Biochemist: Which surface of the target does this nanobody cover?

Structural biologist: A mostly helical face, with an adjoining strand, on a plasmid stabilization protein from Hyphomicrobiales. The structures and outcomes we discuss all come from prediction, with no binding measurements behind them.

Biochemist: The target sequence is: MRVELAAKAESDLRDIALFIAADNPARAMSFYEELETACLELARFPERFQVIHSSDGAEIRRRVYGKYVILYRFFKIRIVVLRVVRGSINLDALFDGSDSEI

The starting nanobody, numbered sequentially along its chain, is: QVQLVESGGGLVQAGGSLRLSCAASGNFSIFYSVGWYRQTPGSQRELVATIPTLAFIAAGNTNYVDSVKGRFTISGDNAKNTVYLQMSSLKPEDTAVYYCNLKRVMKILSGSYEYWGQGTQVTVSS

Here is the predicted structure of the unmutated complex.
């Protein structure tokens, strides 16, 4: 089972790391490692977390991690982390556009 | 695919200074570590210094081999996709080919695990 990051998810992790590093560089490093572990753990039980959006056989699931949520797609032997965002973000707005990707 | 090109090597007198540059052909991901290694003929490459690419944007932990601590400083410039090694108080034993290395630290990213440059010669005369 392989876990991959979509381009927006990589940017999200970068933005999170930058935000924390402004005041606490060591914590930015440690927290990014925690988020990486949380993403890799999706491979153990990929269907454990809640489906929050479903369209034509494509299910998007949400894992809560602290103040953040990991949005991912599970596809047979592959997991793609789509986004890592603050839990307070309006998730419905992410699915509002004509794009199939968030 | 990332191409690394070192520059800034040359001949310098003992006690002198040089600044090595390592330019990358693409944007550094924040999930890599950049290192400087050096090699003399007949020996394995030895680590000199490392810097996580996150530190180009924010403070981060640099690491140095003991023999260069206090004399060498590694730094990055994200806008130029370039890593530097500022070398001062150079000694004849610092004479080597210096290689830039980019190594993946995050397991879930795609791409090659490691990239090397072609090297730049540093010669410190006594």

Where do its loops sit?

Structural biologist: In CDR1, I30 lies against target R14, and F31 against L13 and Y32. CDR2 covers target L18, P25 and M29. CDR3 reaches target V3, L5, Y32, E36 and L40. Each variant is compared with the parent, the best design so far.

Biochemist: What does L109N do in CDR3?

Structural biologist: It is predicted to be tolerated. Asparagine still packs against target L5 and adds a hydrogen bond to its backbone. CDR3 gains other contacts while CDR2 loses L18 and P25, so the changes may cancel. The parent stays.

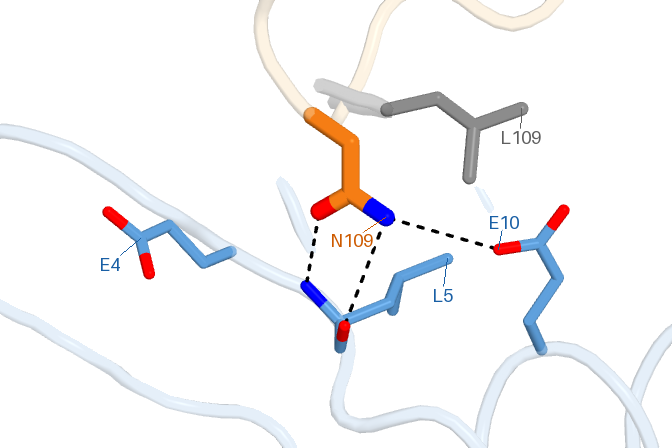
L109N near target E4, L5 and E10, with the old side chain gray, the new one orange and target residues blue. The close-ups each come from a single predicted structure, whose polar contacts are dashed; a bond that most other predictions lack is treated as absent in the text.

Biochemist: And S29L, in CDR1?

Structural biologist: This is also predicted to be tolerated, and is not kept. Serine has no consistent target contact, and the variant's placement is too uncertain to interpret.

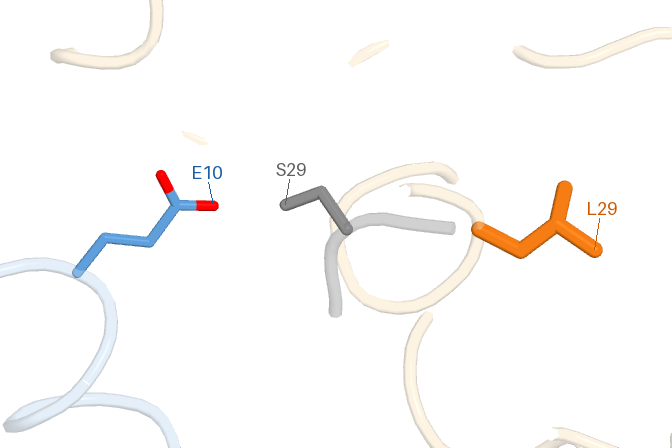
S29L laid onto the parent's pose, near target E10.

Biochemist: What about V105I/I108L in CDR3?

Structural biologist: The pair is predicted to be advantageous and becomes the parent. L108 retains the hydrophobic patch of target V3, L5 and L40, adding packing and a backbone hydrogen bond with E36. Position 105 trades glancing contacts with Y32 and E36 for one with M29. Leucine may fit the patch better, but neither mutation is isolated.

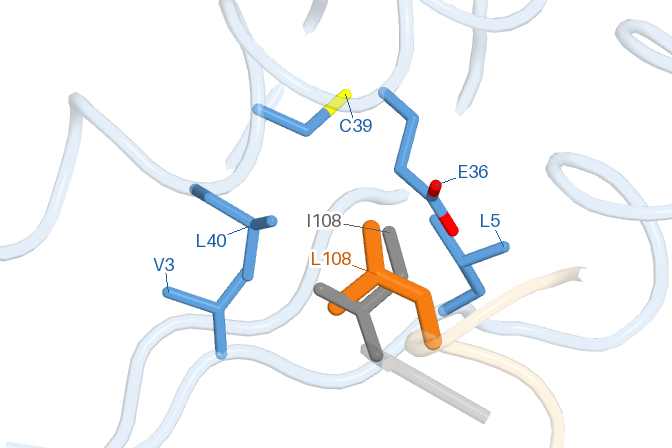
I108L among target V3, L5, E36, C39 and L40.

Biochemist: How does A58P/L109P fare?

Structural biologist: It is predicted to be tolerated, leaving the parent in place. Position 109, now against target E10, keeps that contact, while 58 moves from A21 to graze P25. The binder shifts: I57 gains P25, but F31 loses L13 and R14, and L54 loses M29.

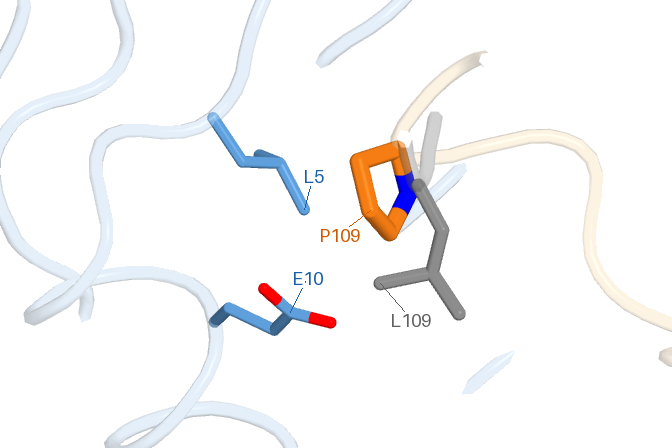
L109P beside target L5 and E10.

Biochemist: And M106L/S112P, both in CDR3?

Structural biologist: Together they are predicted to be advantageous, and both carry forward. Leucine packs against target Y32 and E36 as methionine does, and neither residue at 112 makes a steady contact. Less flexible residues might steady the loop, but the contacts don't explain the gain.

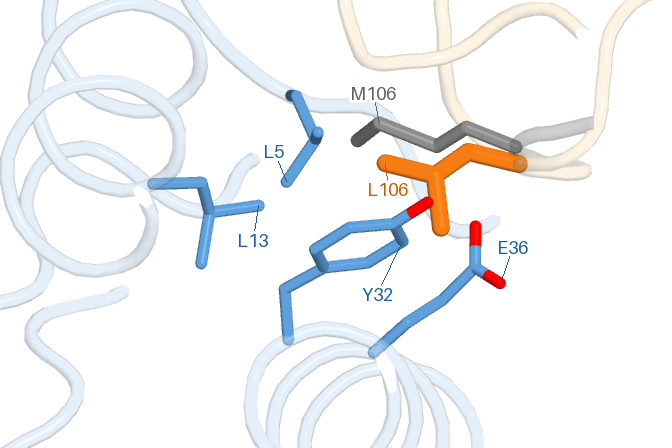
M106L with target L5, L13, Y32 and E36.

Biochemist: What happens with P52T in CDR2?

Structural biologist: That is predicted to be damaging, so proline stays. Its ring rests against target M29, which threonine only brushes. The more polar residue probably suits methionine less well, and may also loosen the loop.

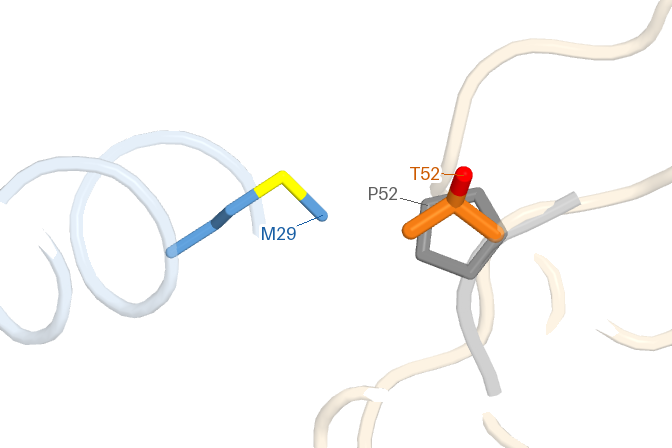
P52T next to target M29.

Biochemist: And I105T/L106I?

Structural biologist: This pair is predicted to be damaging and is dropped. Position 105 loses its light touch on target Y32 and E33. Isoleucine at 106 keeps Y32 and E36, but binder F31 loses L13. Either mutation could be responsible.

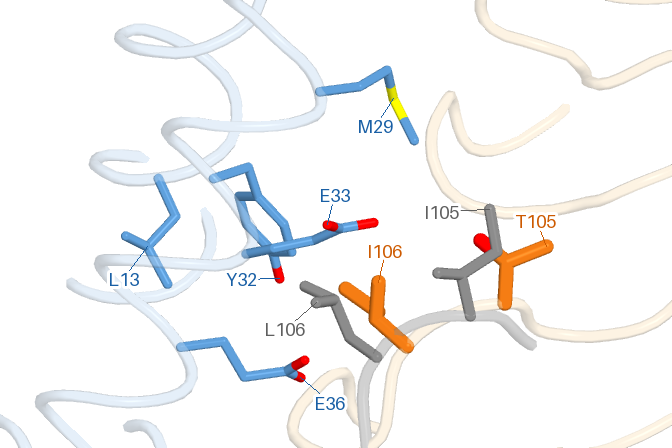
I105T/L106I near target M29, Y32, E33 and E36.

Biochemist: What about F31D, in CDR1?

Structural biologist: It is predicted to be advantageous, giving a new parent. Phenylalanine packs against target L13, R14 and Y32. Aspartate keeps only R14, but forms a salt bridge with it, suggesting that pairing this charge is worth more than the aromatic packing. Binder I105 also gains M29, and L106 gains E33.

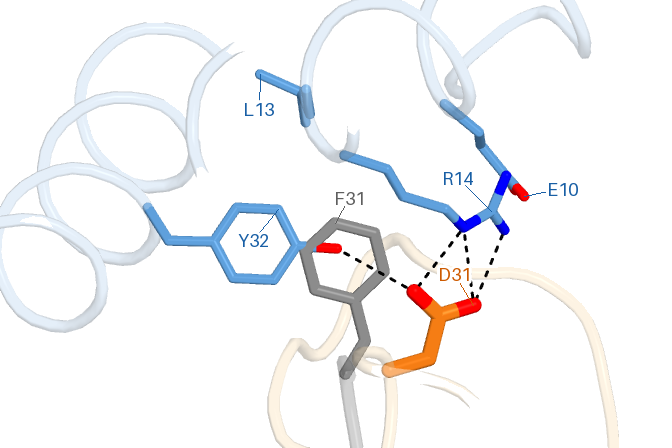
F31D with target E10, L13, R14 and Y32.

Biochemist: And A55G/S110T?

Structural biologist: They are predicted to be tolerated, and are not adopted. Position 55 in CDR2 has no stable contact either way. In CDR3, threonine preserves serine's backbone and side-chain hydrogen bonds to target E10 and adds some packing.

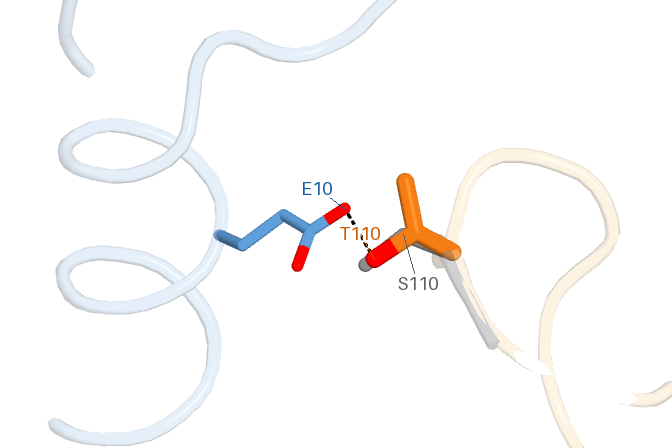
S110T beside target E10.

Biochemist: What does D31A do?

Structural biologist: It is predicted to be severely damaging, so aspartate remains. Alanine loses both the salt bridge and the packing with target R14, while binder I30 loses L18 and L106 loses E33. Having neither aspartate's charge nor phenylalanine's bulk, it apparently leaves this spot unanchored.

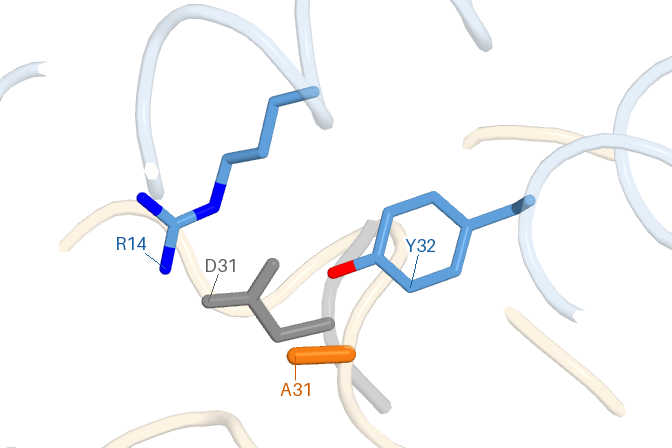
D31A near target R14 and Y32.

Biochemist: How about A58S/L106I?

Structural biologist: This variant is predicted to be very damaging and is set aside. Serine hydrogen-bonds to the backbone of target A21 and packs against P25, and framework N61 gains A26. Position 106, however, loses E33. Isoleucine, branching closer to the backbone, may fit poorly, though both variants carrying it include another mutation.

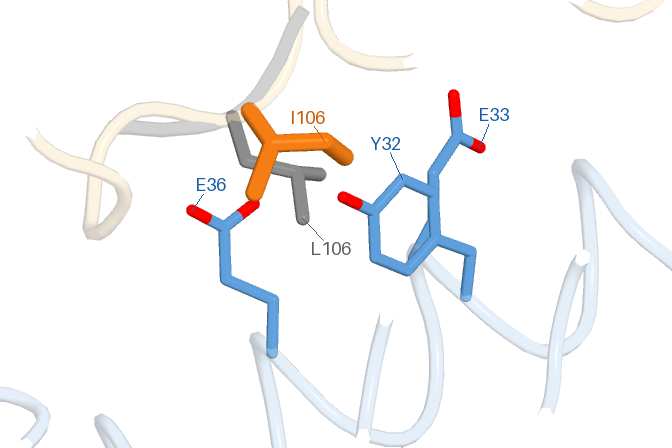
L106I against target Y32, E33 and E36.

Biochemist: And I57G, in CDR2?

Structural biologist: That is predicted to be advantageous and becomes the parent. Neither this parent's isoleucine nor the glycine holds a target contact, but binder L54 gains A17 and A28, and N61 gains A26. Removing the side chain plausibly lets the loop settle against the helices.

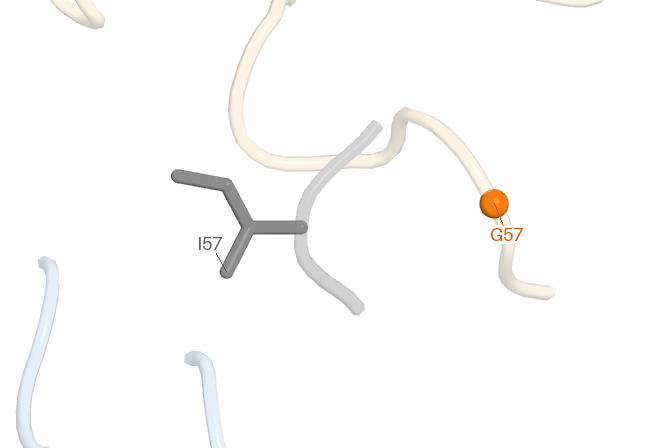
I57G, with the old binder laid onto the new pose and no target residue close enough to draw.

Biochemist: What about L106N/L109H?

Structural biologist: The combination is predicted to be strongly damaging, and the parent stands. The leucines pack against target Y32, E33 and E36 from 106, and E10 from 109. The variant has no reliable pose. Losing nonpolar packing is a possible cause, but I can't apportion it.

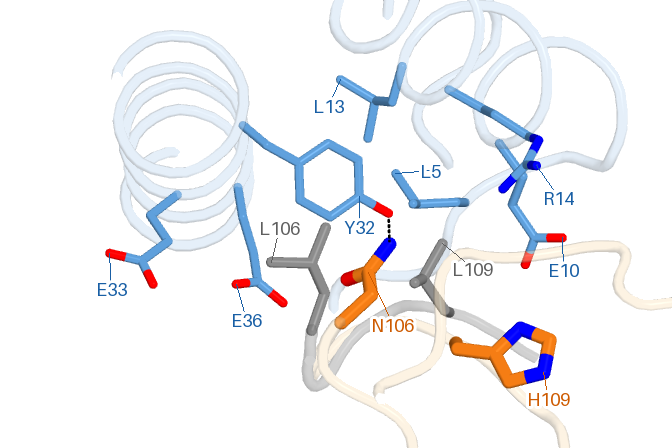
L106N/L109H near target E10, Y32, E33 and E36.

Biochemist: And L106G/L108V?

Structural biologist: This too is predicted to be highly damaging and is discarded. Again the binder cannot be placed with confidence. Glycine removes the side chain lying against target Y32, and valine shortens the one covering V3, L5 and L40, which probably leaves both sites underfilled.

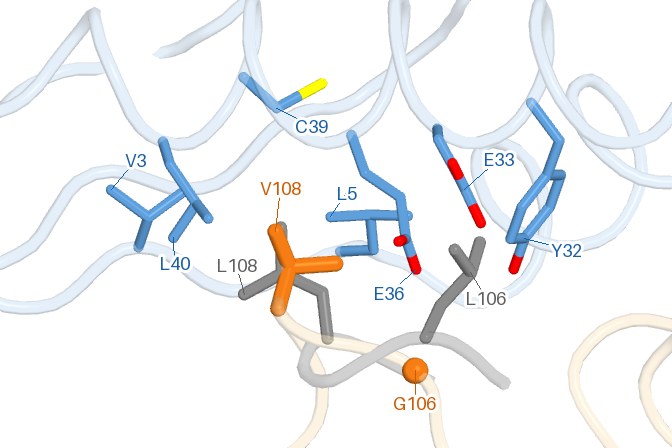
L106G/L108V near target V3, L5, Y32, E36 and L40.

Biochemist: What does L106M do by itself?

Structural biologist: It is predicted to be damaging, so leucine stays. Methionine keeps target Y32 and E36 but loses E33. Being hydrophobic seems insufficient here, and leucine's shape appears to matter. That suggests M106L contributed to the earlier gain with S112P.

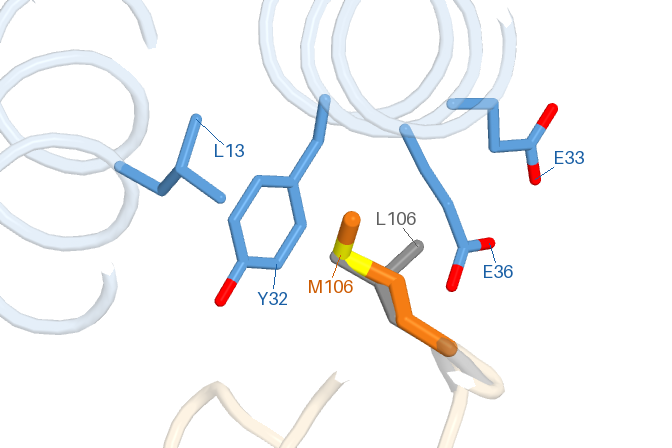
L106M with target L13, Y32, E33 and E36.

Biochemist: And S110T alone?

Structural biologist: It is predicted to be tolerated, with no change of parent. Both hydrogen bonds to target E10 persist, presumably because threonine also has a hydroxyl. The extra packing brings no evident benefit.

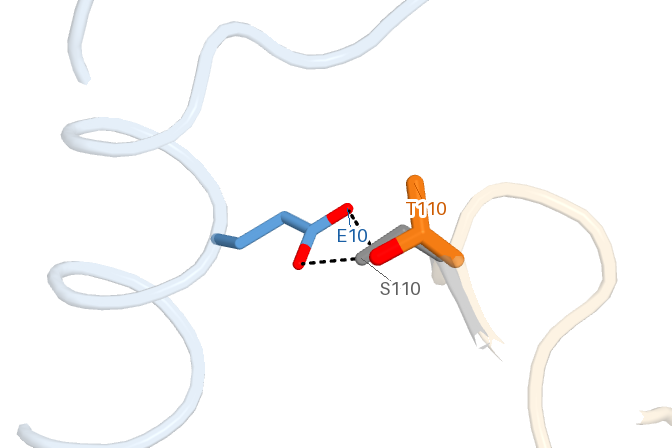
S110T alongside target E10.

Biochemist: What about P52M/L106F?

Structural biologist: That pair is predicted to be severely damaging and is not kept. Methionine still packs against target M29. Phenylalanine keeps Y32 and E36 and swaps E33 for M29, and binder L109 gains Y32. But D31 loses its packing on R14 and a hydrogen bond it makes to Y32 in this parent, and L54 loses A17. The added bulk may displace neighbouring loops, though either mutation could contribute.

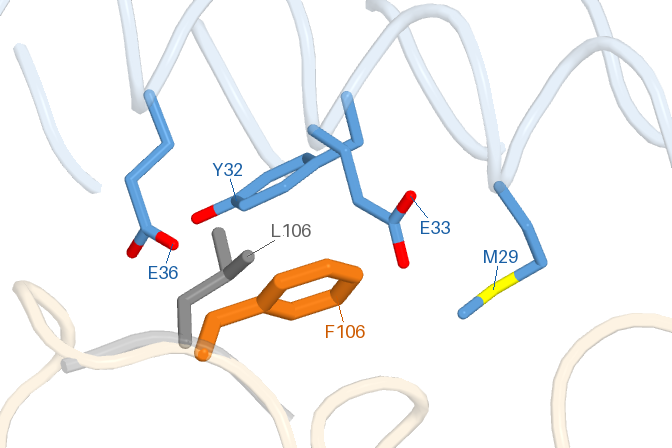
L106F among target M29, Y32, E33 and E36.

Biochemist: Which design is best overall?

Structural biologist: The one carrying F31D/I57G/V105I/M106L/I108L/S112P. It is predicted to be far better than the start, with a confidently modelled interface.

Its sequence is: QVQLVESGGGLVQAGGSLRLSCAASGNFSIDYSVGWYRQTPGSQRELVATIPTLAFGAAGNTNYVDSVKGRFTISGDNAKNTVYLQMSSLKPEDTAVYYCNLKRILKLLSGPYEYWGQGTQVTVSS

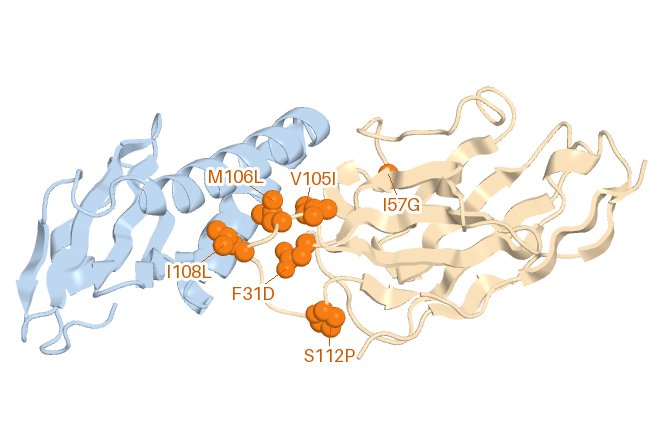
The whole final complex, with the target pale blue, the binder pale orange and side chains that differ from the start as orange spheres.

Biochemist: So what does this target want from a binder?

Structural biologist: The predictions favor aspartate at binder position 31, pairing with target R14 and hydrogen-bonding to Y32, with I30 packing beside it. In CDR3 they favor leucine at 106 against Y32, E33 and E36, and leucine at 108 on V3, L5 and L40. I105 lies against M29 and Y32, the backbones of 107 and 108 hydrogen-bond to E36, and either serine or threonine at 110 serves E10. In CDR2 they favor proline at 52 against M29, and glycine at 57, which seems to let L54 cover A17, A21, A28 and M29.

They argue against alanine at 31, threonine at 52 and replacing L106. Every variant replacing that leucine fares worse, although only methionine is tested alone.